User: The core-binding domain of the Escherichia coli tyrosine recombinase XerC presents helices on which hydrophobic side chains lie among acids and arginines. How can an antibody Fv cover the greasy parts while accommodating those charges?

Target: TDLHTDVERYLRYLSVERQLSPITLLNYQRQLEAIIHFASENGLQSWQQCDVTMVRNFAVRSRRKGLGAASLALRLSALRSFFDWLV

Starting Fv: VH: QVQLVQSGAEVKKPGSSVKVSCKASGGDFDKYNDHWVRQAPGQGLEYLGYINEYLVLTNYNEKFKGRVTITADKSTSTAYMELSSLRSEDTAVYYCARWGWFMFYQEENYWGQGTMVTVSS VL: DVVMTQSPLSLPVTLGQPASISCRSSQSLTYDSGYTDLYWFQQRPGQSPRRLIYKVSNRDSGVPDRFSGSGSGTDFTLKISRVEAEDVGVYYCMQLFGLPITFGQGTKLEIK

Reply: Single mutations let us examine that, each compared with the template, meaning the best design so far. All structures and binding effects here come from computational prediction, not laboratory measurement. Numbering runs sequentially along each chain rather than by an antibody scheme. Binder residues carry VH or VL, and the others belong to the target.

User: VH F102, in CDR-H3, nestles among H4, V7, E8, L11, Q29, E33 and I36. Would ordering VH F102M give me a better predicted binder?

Reply: No, a worse one is predicted. Methionine reaches only V7, E8 and E33, and neighbouring VH W101 loses L11 and Q29. In this setting, the ring may help seat the loop.

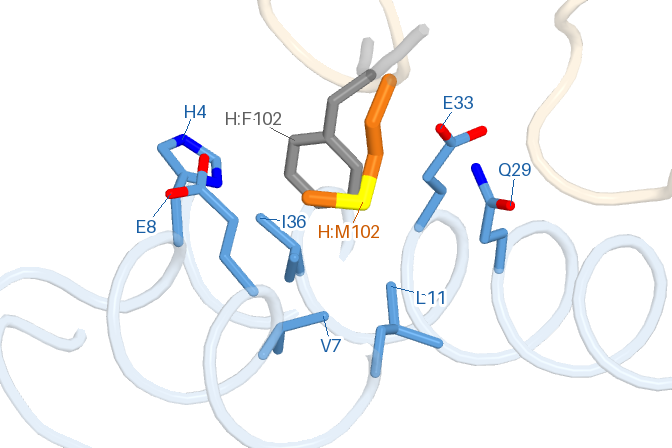
VH F102M is shown with the old side chain gray, the new one orange, and target residues including V7, E8 and E33 blue. These views use one predicted model apiece and draw its polar contacts as dashes; the text follows the consensus of the predictions, so the two can differ.

User: VL F97, in CDR-L3, has a backbone hydrogen bond with R30. Is predicted binding lost with VL F97I?

Reply: No, it is predicted to hold. Isoleucine keeps that bond, which presumably needs no particular side chain. VH W101 loses L11 and Q29 here too, so that loss alone need not be costly.

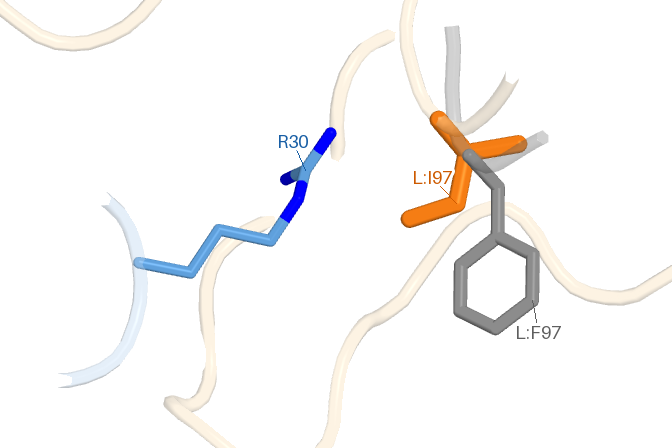
VL F97I is shown beside target R30.

User: VL Y31, in CDR-L1, rests against R30. Would VL Y31D count as affinity-maturing in the predictions?

Reply: Yes, predicted affinity matures, and this mutant becomes the template. The aspartate has no stable target partner, so new contacts do not explain the gain. Removing an awkwardly placed ring is one possibility.

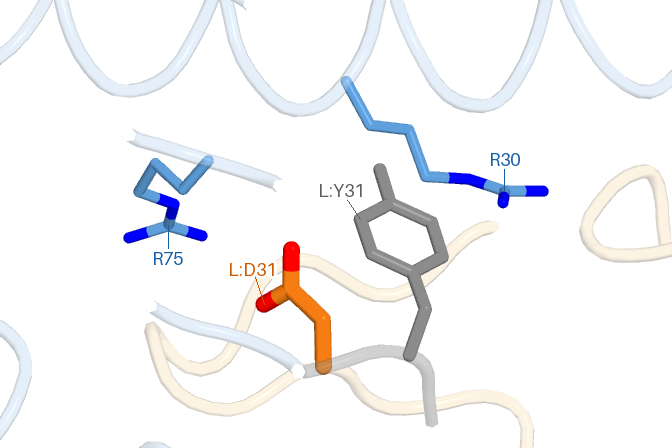
VL Y31D appears with target R30 and R75.

User: VH F102 still spans the patch from H4 to I36. Which way does computed binding move with VH F102Y?

Reply: Downward, by prediction. Tyrosine hydrogen-bonds to H4 but gives up L11, Q29 and I36. Accommodating its hydroxyl probably shifts the ring away from the hydrophobic residues.

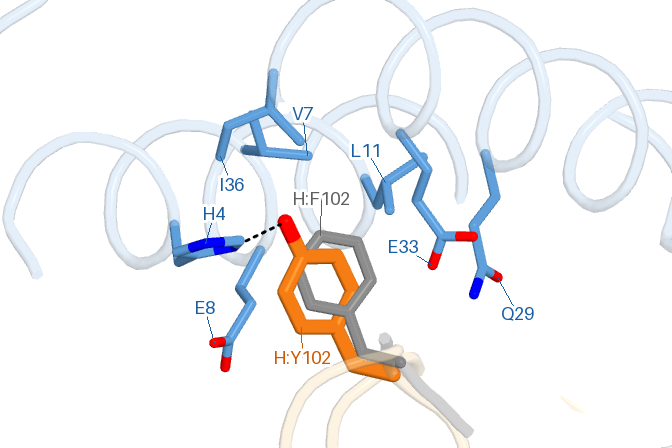
VH F102Y is drawn among target residues including H4, L11, Q29 and I36.

User: VH M103 touches E33 and I36, with a backbone hydrogen bond to E33. Should I expect a better binder from VH M103Y?

Reply: No, expect a worse one. Tyrosine keeps the E33 contacts but trades I36 for H37. A flexible, nonpolar chain seems to fit beside I36 better than a rigid ring.

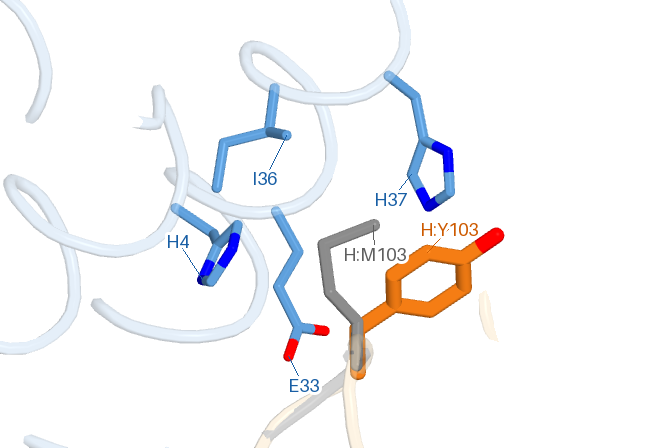
VH M103Y is shown with target H4, E33, I36 and H37.

User: VL Y35 hydrogen-bonds to E33. Does VL Y35Q cost any modelled binding?

Reply: No, modelled binding is preserved. Glutamine only grazes E33, while VL D31 gains a salt bridge to R30. The original bond may be dispensable, or the bridge may compensate.

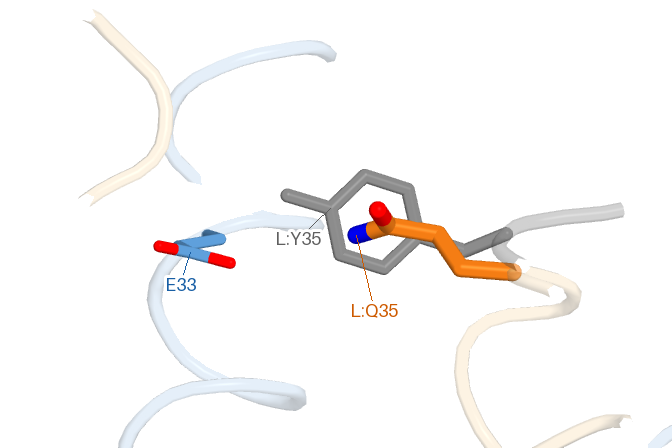
VL Y35Q appears beside target E33.

User: In this template, VL F97 leans on R30 as well as making its backbone bond. Would VL F97L mature predicted affinity?

Reply: No, predicted affinity stays flat. Leucine retains the bond without the packing, suggesting that the ring adds little.

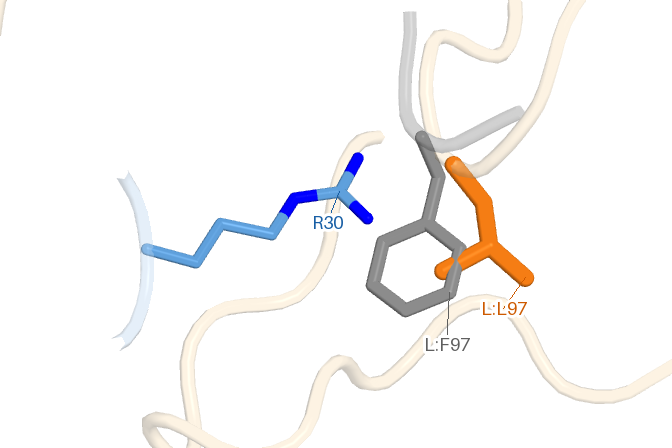
VL F97L is drawn with target R30.

User: VH Y105 lies against E8 and hydrogen-bonds to it. Where does predicted binding go with VH Y105R?

Reply: Nowhere; the prediction is level. Arginine finds no lasting target contact, despite being opposite in charge to E8. VH K31 pairs with that glutamate instead, perhaps offsetting the loss.

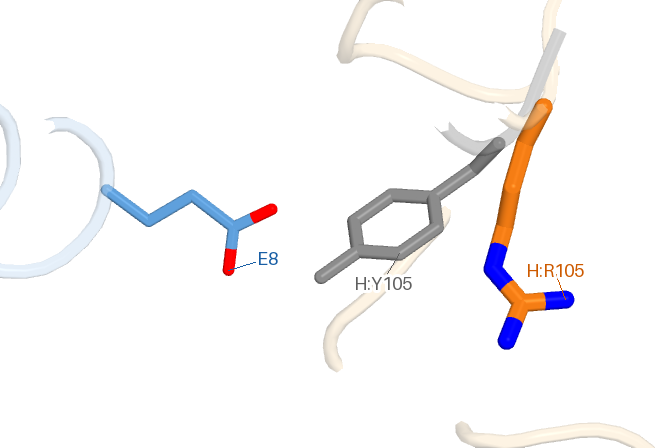
VH Y105R is shown with target E8.

User: Given those contacts between VL F97 and R30, would VL F97T be expected to give a better binder?

Reply: No, an equivalent one is predicted. Threonine merely brushes I23 and R30, without the backbone bond. Even that bond appears expendable, although new contacts elsewhere, including VH Q106 with E33, may compensate.

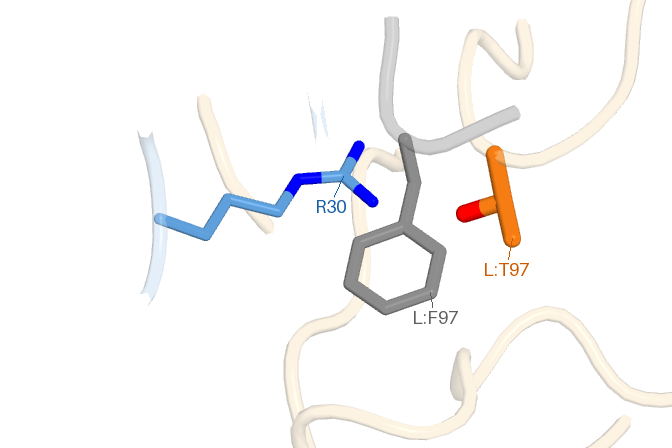
VL F97T appears next to target R30.

User: VH Y54, in CDR-H2, lies across E8 and R12 and has a backbone hydrogen bond with R12. Is computed binding lost with VH Y54Q?

Reply: Yes, computed binding declines. Glutamine keeps the bond but loses the packing. A broad ring probably covers the carbon stems of these charged side chains in a way that a slender amide cannot.

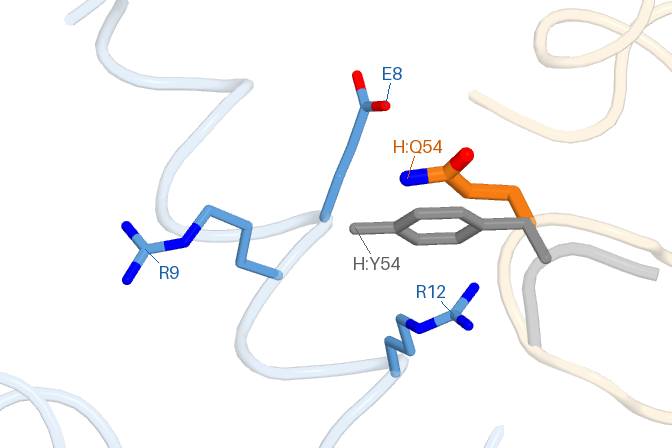
VH Y54Q is drawn with target E8, R9 and R12.

User: VH F104 contacts just H4. Is VH F104R predicted to be an affinity-maturing mutation?

Reply: Yes, predicted affinity rises, and the mutation joins VL Y31D in the template. Arginine stays against H4 while adding salt bridges to D2 and E8 and a hydrogen bond to T5. Its long stem likely preserves the packing, and its positive tip suits an acidic corner that phenylalanine cannot pair with.

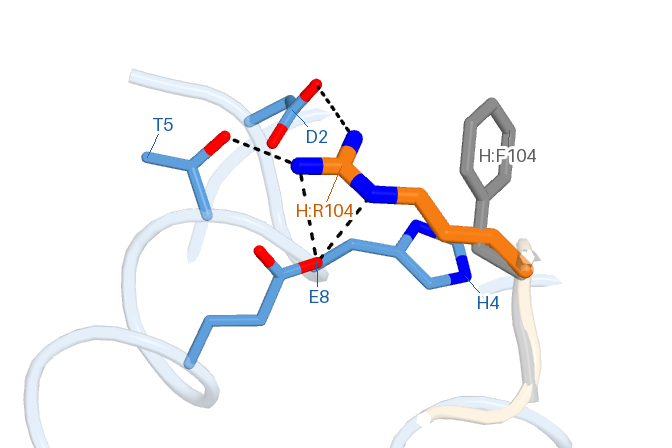
VH F104R is shown among target D2, H4, T5 and E8.

User: With VH R104 present, VH F102 keeps its contacts from H4 to I36. Which direction does modelled binding take with VH F102M now?

Reply: Modelled binding stays flat, and the template keeps phenylalanine. Methionine touches only E8, Q29 and E33, but this time VH W101 holds its contacts. The template's added anchoring may make the loop less dependent on the ring.

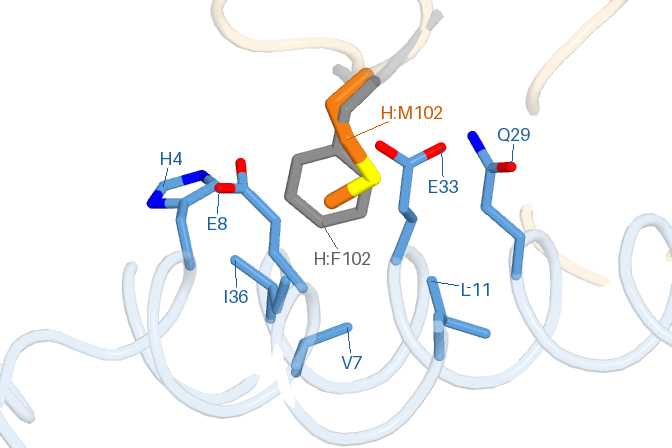
VH F102M appears among target residues including E8, Q29 and E33.

User: VL D37 forms a salt bridge with R30. Would ordering VL D37Y get me a better predicted binder than the template?

Reply: Yes, a better one is predicted, so the mutation is carried forward. Tyrosine settles against R30, and nearby VL Y35 gains packing and a hydrogen bond with H37, although VL D32 lets go of S71. Charges pay a price for leaving water, so a ring against arginine may be worth more here than the bridge. The shift in CDR-L1 contacts could also contribute.

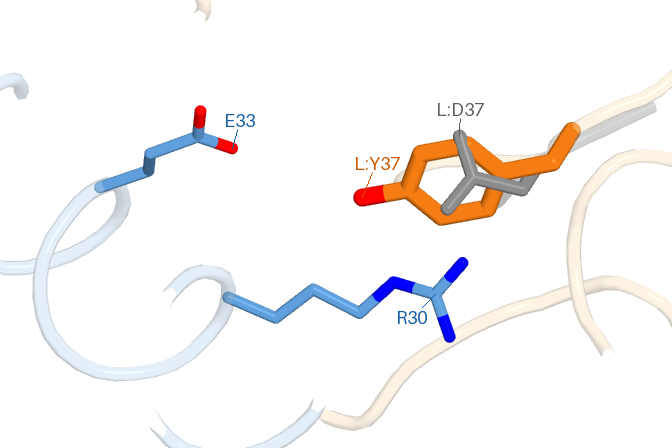
VL D37Y is drawn with target R30 and E33.

User: VH E53 makes only glancing contact with R12. Would VH E53P mature computed affinity?

Reply: No, computed affinity is essentially unchanged. Proline is just as marginal to R12, so this position probably contributes little directly.

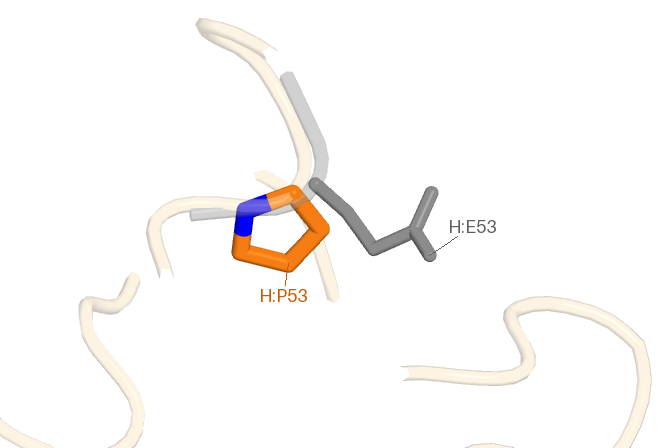
VH E53P is shown with no target residue near enough to draw.

User: VL D31 hardly reaches R30. Does predicted binding suffer with VL D31M?

Reply: No, it is predicted to be preserved. Methionine lies against R30 and Q31, while VL Y35 loses its hydrogen bond to H37. Since a neutral chain does as well as aspartate, the earlier gain here likely owes more to removing tyrosine than to adding charge.

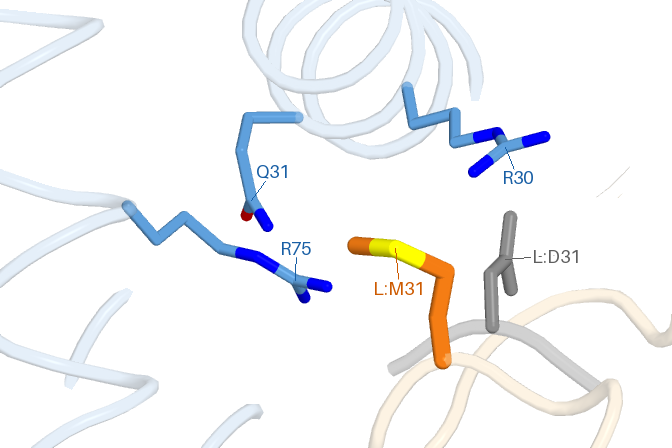
VL D31M appears with target R30, Q31 and R75.

User: VH W101 presses against E8, L11 and Q29, with a backbone hydrogen bond to Q29. Which way does expected binding shift with VH W101T?

Reply: Expected binding moves downward. Threonine retains only the backbone bond, and VH F102 loses H4, V7 and Q29. The large indole probably both covers the surface around L11 and braces its neighbour.

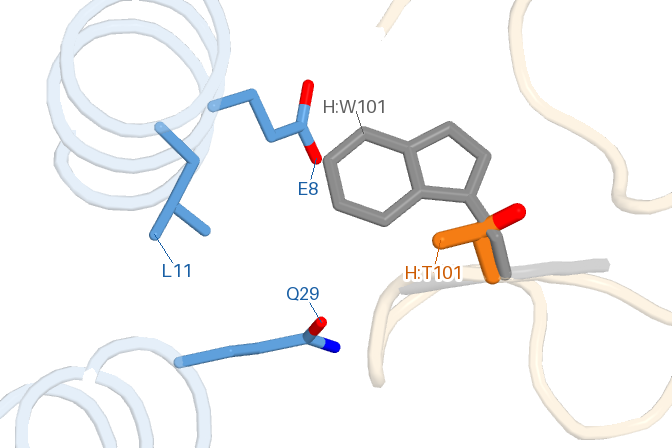
VH W101T is drawn with target E8, L11 and Q29.

User: VL S33 hydrogen-bonds to R75. Is VL S33Y predicted to make a better binder?

Reply: No, the prediction is for an equivalent one. Tyrosine touches R30, Q31, A34 and R75 and hydrogen-bonds to Q31 and R75, while VL Y35 loses its bond to H37. That loss, or the cost of burying polar groups, may cancel the wider contact.

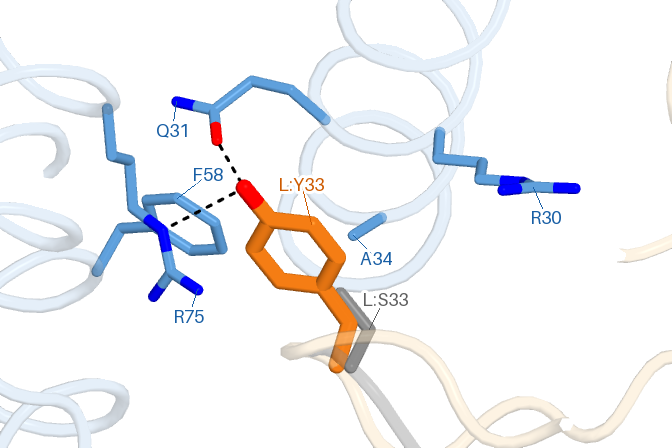
VL S33Y is shown with target R30, Q31, A34, F58 and R75.

User: VH R104 engages D2, H4, T5 and E8. Is modelled binding lost with VH R104P?

Reply: Yes, modelled binding declines, though only slightly. Proline skims H4 and makes none of arginine's polar contacts. New interactions, including a salt bridge from VH K31 to E8, may soften the loss.

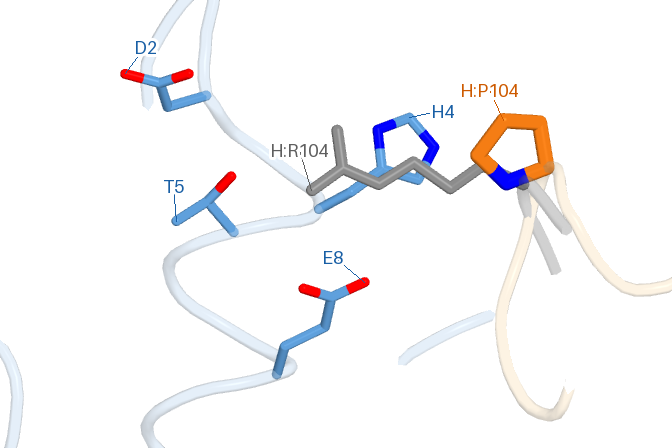
VH R104P appears with target D2, H4, T5 and E8.

User: With VL Y37 in the template, VH F102 still fills the patch between H4 and I36. Would VH F102M mature predicted affinity here?

Reply: No, predicted affinity stays level. Methionine again contacts E8, Q29 and E33, and VH M103 loses H4, I36 and H37. The thinner contacts do not explain the tie, but the surrounding interface may again make the ring less necessary.

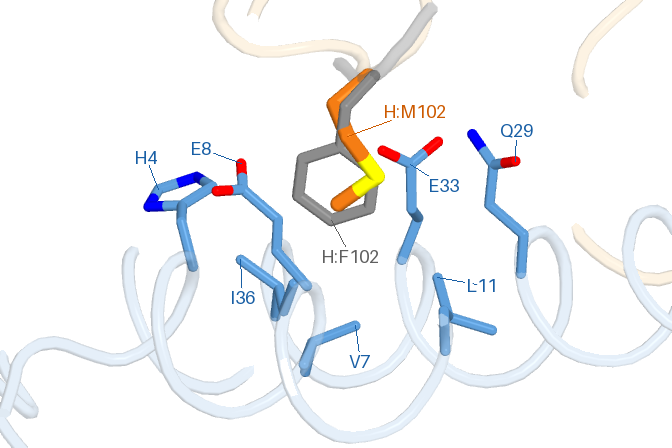
VH F102M is drawn amid target residues including H4, E8, Q29, E33 and I36.

User: Which design ranks highest overall?

Reply: The template carrying VL Y31D, VH F104R and VL D37Y, which is predicted to bind far better than the starting Fv, with a confidently modelled interface.

Its sequence is: VH: QVQLVQSGAEVKKPGSSVKVSCKASGGDFDKYNDHWVRQAPGQGLEYLGYINEYLVLTNYNEKFKGRVTITADKSTSTAYMELSSLRSEDTAVYYCARWGWFMRYQEENYWGQGTMVTVSS VL: DVVMTQSPLSLPVTLGQPASISCRSSQSLTDDSGYTYLYWFQQRPGQSPRRLIYKVSNRDSGVPDRFSGSGSGTDFTLKISRVEAEDVGVYYCMQLFGLPITFGQGTKLEIK

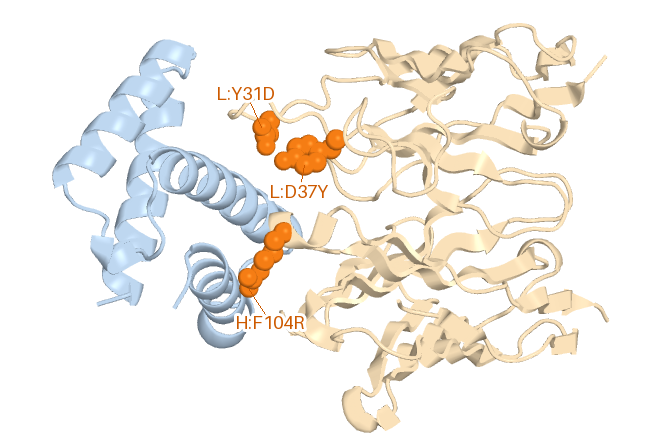
The whole complex shows the target in pale blue and the binder in pale orange, with VL Y31D, VH F104R and VL D37Y as orange spheres.

User: What does this target want from a binder?

Reply: The predictions favor a hydrophobic CDR-H3 core over V7, L11 and I36, made of bulky VH W101, aromatic VH F102 and flexible VH M103. Methionine can stand in for VH F102, but only in the later templates. Around that core, they favor the ring of VH Y54 across E8 and R12, the positive charge of VH R104 beside D2 and E8, and the ring of VL Y37 against R30. At VL position 31, aspartate and methionine serve about equally.

They disfavor tyrosine at VH positions 102 and 103 and at VL position 31, smaller polar replacements for VH Y54 or VH W101, and, mildly, proline in place of VH R104. VL positions 33, 35 and 97 and VH positions 53 and 105 tolerate the mutations tried without predicted benefit, even where contacts multiply. Overall, the predictions favor keeping the hydrophobic core snug and choosing a partner for each surrounding charge individually, whether an opposite charge or an aromatic face.